Nanobody swaps against an anti-sigma factor antagonist

The target was an anti-sigma factor antagonist from Pseudonocardiaceae. The site was a mostly helical surface, with hydrophobic side chains bordered by charged ones. All structures and binding effects here were predicted, and none was measured.

Target: MTTATIDAENDGGHVLLRISGEIDLANASVVQDQIFTAIDNDAVRVSIDLTDVTYLDSSGLRVLFTLAGRLKVLQMELDLVVAPVSPVRRVLEMSGFEPLAAVREG

Starting nanobody: EVQLVESGGGLVQPGGSLRLSCAASDYTPDIFLIGWYRQAPGKGREFVAAIILGIFTFYADSVKGRFTISRDNSKNTVYLQMNSLRAEDTAVYYCAAVKLDHRPERYWGQGTQVTVSS

Predicted complex (target, then binder):
């Protein structure tokens, strides 16, 4: 019912994940598992492209906070790509996410 | 609703140390971020340090190696140990928490003054 699609690319230690669709309580744990499965042990930098994510609630934010924390421990850099005017950008700003990772416009 | 009360601020010489405390009235699992921001006169609030999801620590580059954030597992209290203080660390330090239940809500304490002066 709630669905999200993840498309992964790996280029010399830079992992790019393009996520589209919706993330809520119904699929948040599956999305989290898919993200971490896509990140190789030798990654240096991870970019998460959220420009096509149309809905993100507190469950989706928990996935992003978890990602930021675990990548920090692994000494991997994290950046997020968001649409210039999007509900996701607003939610990230309101949640205080900005100190955890670079946020770029796509 | 989360109420945050800071303490431990004061006047200290350069190179000195202070320990700030932040008592939180309601430290629940849905607090995704708790930490410290600071605001010098005439400047905006800037991030200092935070604990994310109760276990991950993040620091601003300007304080790395000098400041340590920690929490007491048995209490609703977060600490900021500030060592090797410099004049540019002079600011009002605010405890902040972000609670996520239906939507993000950010809570601030009243602030505690830190003055580093010879």

Numbering runs sequentially along each chain, not by an antibody scheme. Every swap was in the binder and was made on the baseline, the best design up to that point.

Trial 1. In F32Y/T57S, CDR1's Phe32 had packed on target Leu61, Arg62 and Phe65, while CDR2's Thr57 had grazed target Lys72. With these swaps, the model suggested, the binder might well bind far less avidly. No reliable pose emerged. Burying a tyrosine hydroxyl may have been costly, but neither swap was tested alone.

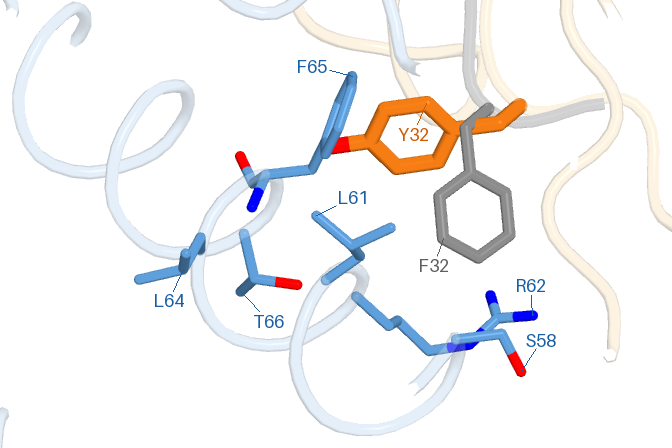
F32Y overlaid on the earlier pose near target Leu61, Arg62 and Phe65, with the old side chain gray, the new one orange and target residues blue. Here and below, any dashes link polar atoms that lie close in one sampled model; only those that persist from model to model count as bonds in the text.

Trial 2. F32L/I52H changed Phe32 again, along with CDR2's Ile52, which had rested on target Phe65 and Leu100. With both in place, predicted engagement was far worse than the baseline's. The binder could not be placed with confidence, perhaps because polar histidine suited that greasy patch poorly.

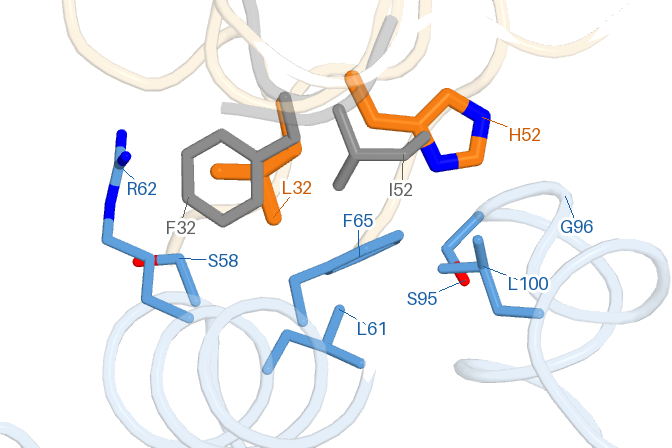
F32L/I52H near target Leu61, Phe65 and Leu100.

Trial 3. L33F/H102P replaced a CDR1 leucine lying against target Phe65 and a CDR3 histidine with no steady contact. The predicted effect on binding was favorable, and this became the baseline. Phe33 only brushed target Phe65 and Gly96, and Pro102 made no lasting contact. However, binder Asp101 gained a hydrogen bond to target Ser58 and a salt bridge to Arg62, possibly because proline stiffened the loop. Binder Phe32 lost target Leu61, and binder Lys64 neared the like-charged target Lys72.

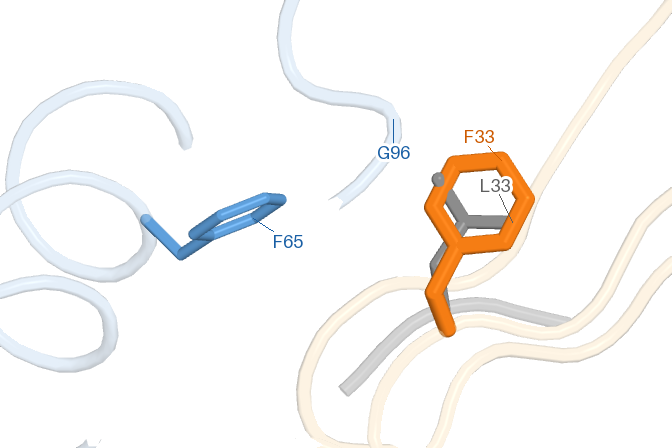
L33F near target Phe65 and Gly96.

Trial 4. F58I/D101G removed Asp101's polar links and a CDR2 ring that had covered target Ala68, Gly69, Lys72 and Leu100. The computed verdict was strongly unfavorable. There was no dependable pose to inspect; losing either the broad packing or the charge pair could have been responsible.

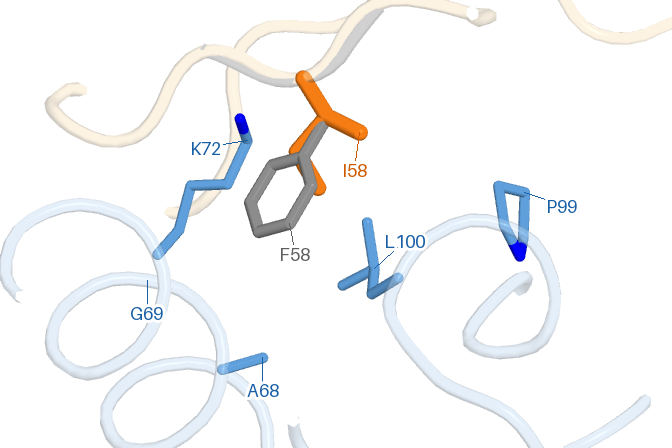
F58I overlaid on the earlier pose near target Ala68, Gly69, Lys72 and Leu100.

Trial 5. Before F56I/P104F, CDR2's Phe56 lay on target Gly69, Arg70 and Val73, and CDR3's Pro104 on Met94 and Ser95. Carrying the pair, the binder was expected to attach much less firmly. Ile56 traded target Arg70 for Lys72, and Phe104 reached instead to target Asp57, Ser58, Leu61 and Val91. Binder Asp101 lost its hydrogen bond, suggesting that the bulky ring disturbed CDR3.

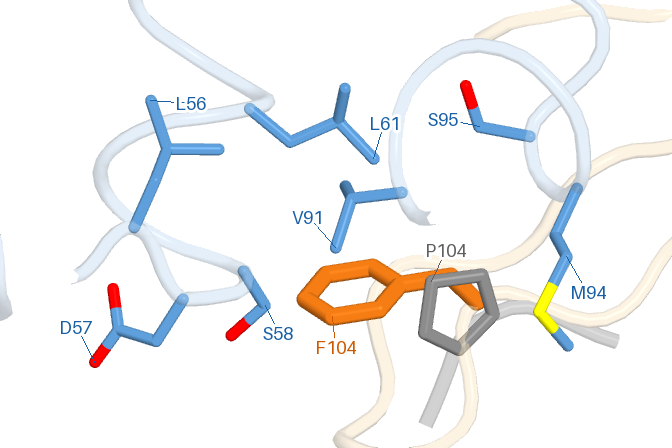
P104F near target Asp57, Ser58, Leu61 and Val91.

Trial 6. F56Y/P104V revisited those positions, over target Gly69, Arg70 and Val73 and over Met94 and Ser95. By prediction, the binder might well bind about as before, so the baseline stayed. Both new residues kept their predecessors' partners, and binder Lys64 drew away from target Lys72. Similar shapes apparently sufficed.

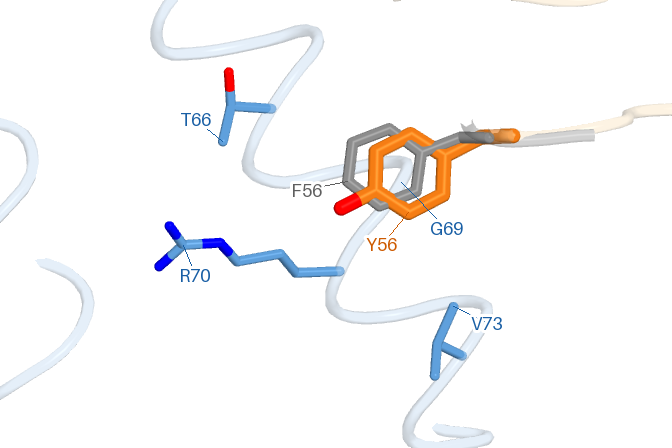
F56Y near target Gly69, Arg70 and Val73.

Trial 7. In L53F/R106N, CDR2's Leu53 had packed on target Phe65 and Thr66, and CDR3's Arg106 had skimmed Glu93 through Gly96 and Glu98. With these in place, the target was engaged far worse in the model. No trustworthy pose resulted. The ring may have been too large, or arginine's charge may have been missed beside the glutamates.

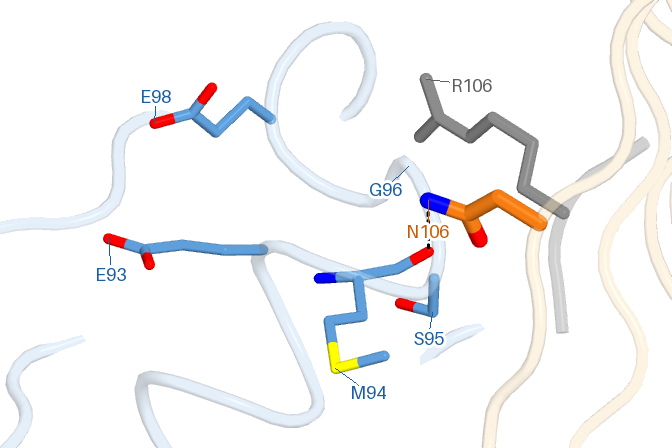
R106N near target Glu93, Ser95 and Glu98.

Trial 8. F32S/D101E shrank a residue resting on target Phe65 and lengthened the one bonded to Ser58 and Arg62. The computed effect on binding was heavily unfavorable. The pose shifted, with Ser32 just grazing target Ser95 and Glu101 sitting near the like-charged target Asp57. Lost hydrophobic cover and repulsion were both plausible causes.

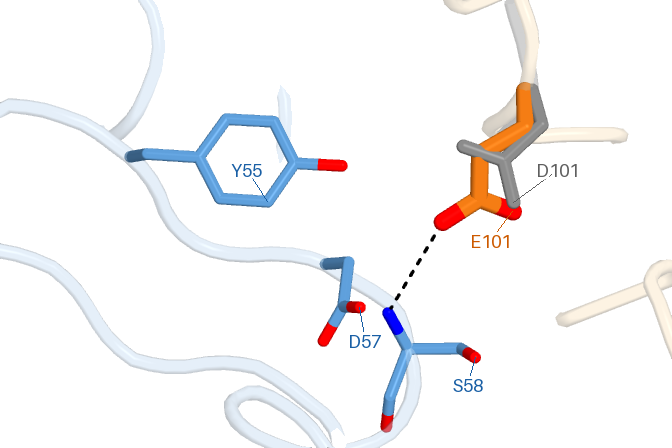
D101E near target Asp57 and Ser58, with the old binder superimposed.

Trial 9. F32W/L53I altered two residues that shared target Phe65, with Leu53 also touching Thr66. The prediction was again strongly unfavorable. Trp32 spread across target Ser58, Leu61, Arg62, Phe65 and Ser95, hydrogen bonding to the last one's backbone, while Ile53 met Arg62. But the binder moved, giving up its Phe47 contact with target Pro99 and its Ile52 contact with target Leu100. Tryptophan may have fitted only by displacing its neighbors.

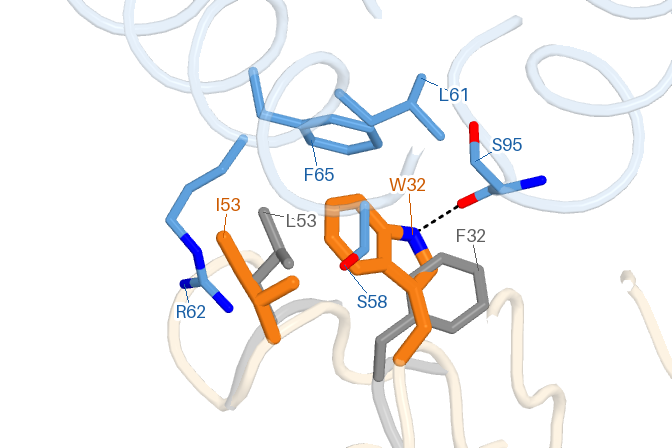
F32W/L53I near target Arg62, Phe65 and Ser95, with the old binder superimposed.

Trial 10. V98I/R106Y changed CDR3's Val98, which sat on target Ser95, and the lightly touching Arg106. Carrying them, the binder was predicted to attach less firmly. Ile98 kept its partner, and Tyr106 packed on target Met94 and Ser95 and hydrogen bonded to the Gly96 backbone. These contacts did not explain the decline, though lost positive charge near target Glu93 and Glu98 might.

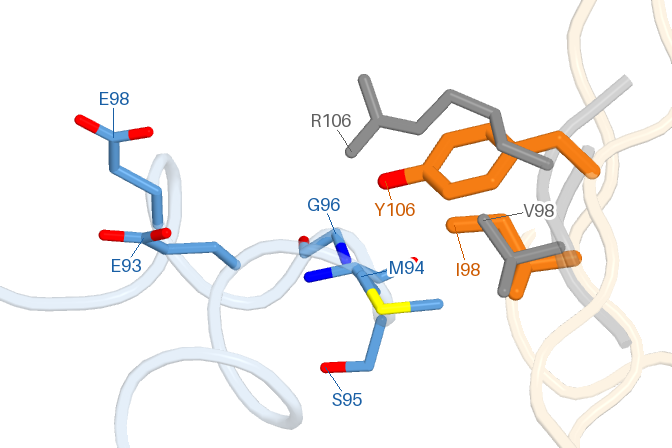
V98I/R106Y near target Met94, Ser95 and Gly96.

Trial 11. F33L/F58L replaced the ring brushing target Phe65 and Gly96 and the one spanning Ala68, Gly69, Lys72 and Leu100. Modelling suggested the binder might well bind far less avidly. In a shifted pose, Leu33 skimmed target Met94 through Gly96, and Leu58 retained only target Leu100. Since the starting design had held its pose with Leu33, the lost ring at 58 was the likelier cause.

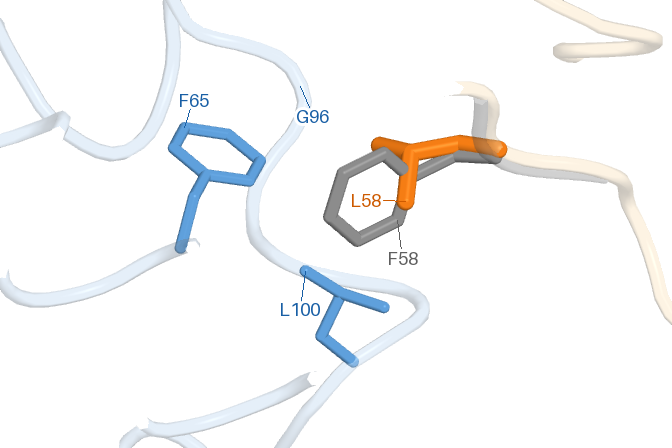
F58L near target Phe65, Gly96 and Leu100, with the old binder superimposed.

Trial 12. With L53S/F56Y, the outgoing leucine had touched target Phe65 and Thr66, and the phenylalanine Gly69, Arg70 and Val73. Once both were in place, computed engagement was worse than the baseline's. Ser53 found no steady partner, and Tyr56 kept only target Gly69 and Val73. Tyrosine had been tolerated in trial 6, which pointed to the missing leucine.

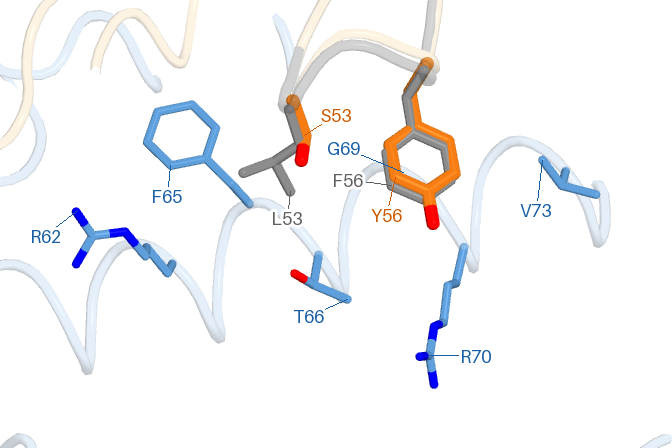
L53S/F56Y near target Phe65, Thr66, Gly69 and Val73.

Trial 13. F32L/E105R changed the ring on target Phe65 and reversed the charge of a CDR3 residue with no steady contact. The predicted effect was favorable, and the pair was carried forward. Leu32 still packed on Phe65 and Arg105 stayed unengaged, so contacts offered no explanation. Longer-range attraction to the target's acidic residues was possible. The result also made His52 the likelier problem in trial 2.

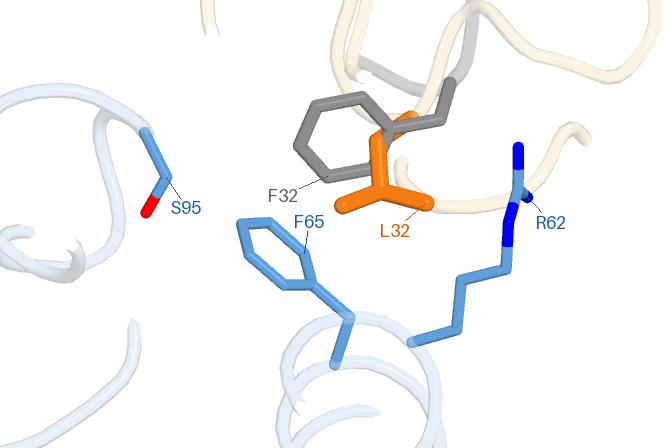
F32L near target Arg62, Phe65 and Ser95.

Trial 14. L32I/F56Y exchanged the leucine on target Phe65 and the ring on Gly69, Arg70 and Val73. The computed verdict was favorable, making this the new baseline. Ile32 added target Arg62, while Tyr56 preserved the ring's contacts. Isoleucine's branching may have fitted the helix better, although the two swaps could not be separated.

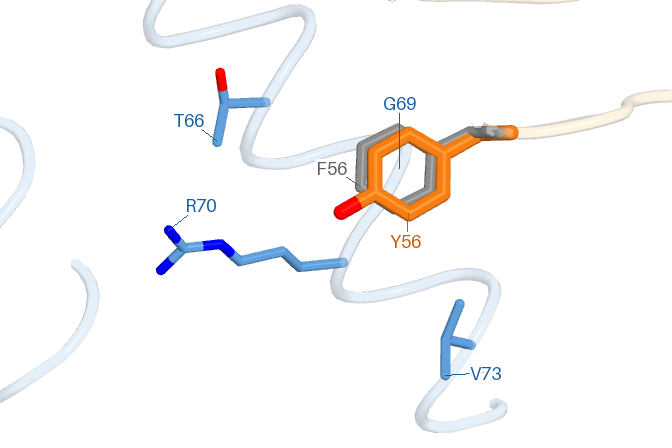
F56Y near target Gly69, Arg70 and Val73.

Trial 15. I32L/F58Y changed the residue on target Arg62 and Phe65 and the ring over Ala68, Gly69, Lys72 and Leu100. Carrying both, the binder was expected to attach much less firmly. Leu32 added target Leu61, Tyr58 hydrogen bonded to the target's Ala68 and Gly69 backbone, and binder Pro29 and Asp30 made polar links to target Arg62. Yet binder Leu100 lost target Leu61, and Asp101 lost target Ser58. With Leu32 tolerated earlier, the added hydroxyl was the main suspect, perhaps nudging the binder enough to loosen CDR3.

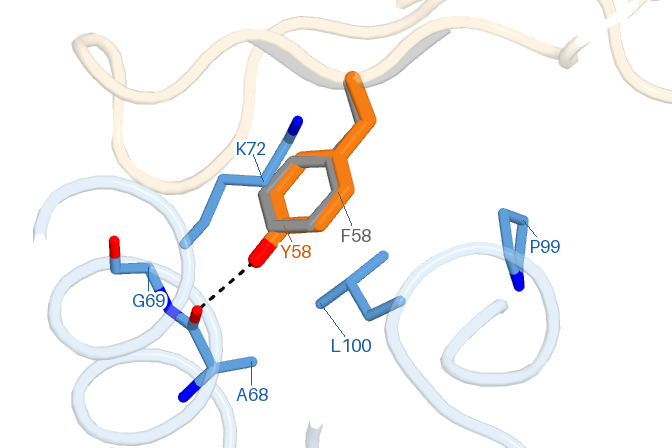
F58Y near target Ala68, Gly69, Lys72 and Leu100.

Trial 16. I52G/L100W stripped the side chain lying on target Phe65 and Leu100, and enlarged the binder's own Leu100, a CDR3 residue on target Leu61. With these in place, predicted engagement was far worse. No convincing pose remained; a cavity at one position or crowding at the other could have accounted for it.

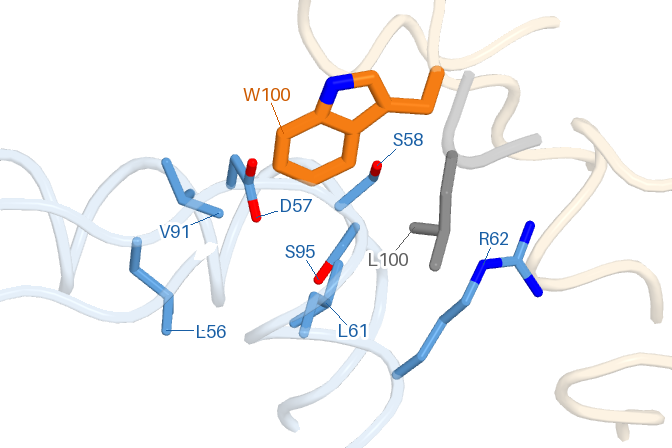
L100W near target Ser58, Leu61 and Val91.

Trial 17. I52T/L100T put threonine at the same two positions, which had covered target Phe65, Leu100 and Leu61. The computed effect was strongly unfavorable. Thr52 kept target Phe65 and hydrogen bonded to the Ser95 backbone, but lost target Leu100. Thr100 merely brushed target Asp57, Ser58 and Val91, and binder Asp101 lost its hydrogen bond. Small polar residues probably could not replace the hydrophobic packing.

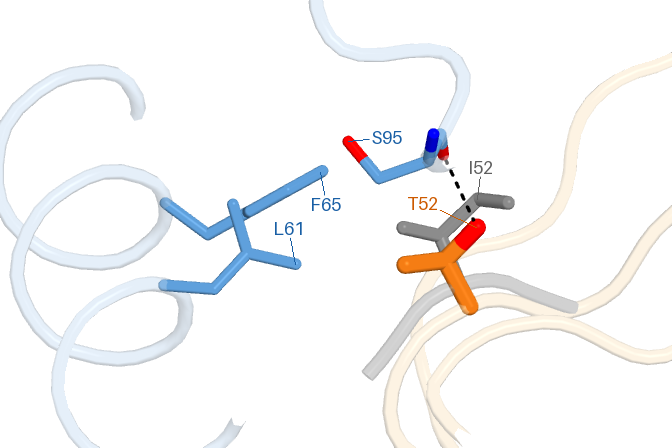
I52T near target Leu61, Phe65 and Ser95, with the old binder superimposed.

The best design came from trial 14 and differed from the start by F32I/L33F/F56Y/H102P/E105R. It had a confidently modelled interface and was predicted to bind far better than the starting nanobody.

Final nanobody: EVQLVESGGGLVQPGGSLRLSCAASDYTPDIIFIGWYRQAPGKGREFVAAIILGIYTFYADSVKGRFTISRDNSKNTVYLQMNSLRAEDTAVYYCAAVKLDPRPRRYWGQGTQVTVSS

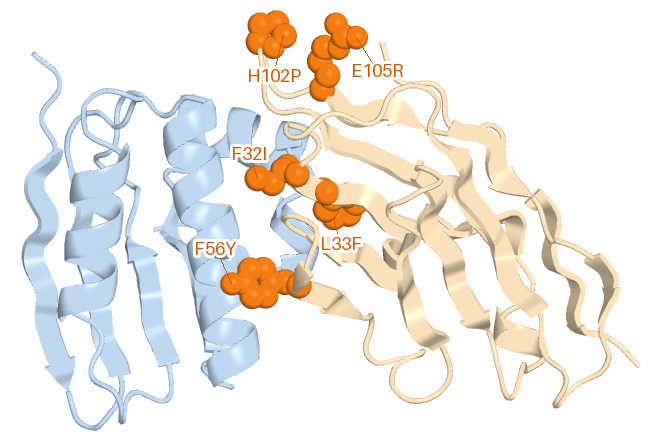
The whole final complex, with the target pale blue, the binder pale orange and side chains that differ from the start as orange spheres.

Overall, the predictions favored hydrophobic cover for target Phe65, supplied by binder Ile32, Phe33, Ile52 and Leu53. Along the same helix, they favored phenylalanine or tyrosine at binder position 56, over target Gly69, Arg70 and Val73, and phenylalanine specifically at 58. Framework Phe47 rested on target Pro99. In CDR3, the preferred arrangement put Leu100 on target Leu61, Asp101 in a hydrogen bond with target Ser58, and compact residues at 98 and 104 against target Ser95. Arg106 bonded to the target's Glu93 backbone, while Pro102 and Arg105 arrived in improved designs without steady contacts of their own.

The predictions disfavored designs with small or polar residues at binder positions 32, 52 and 53, bulky rings at 100 and 104, or replacements for Phe58, Asp101 and Arg106, though paired swaps left individual blame uncertain. Extra contacts did not help predicted binding when they came with the loss of established ones.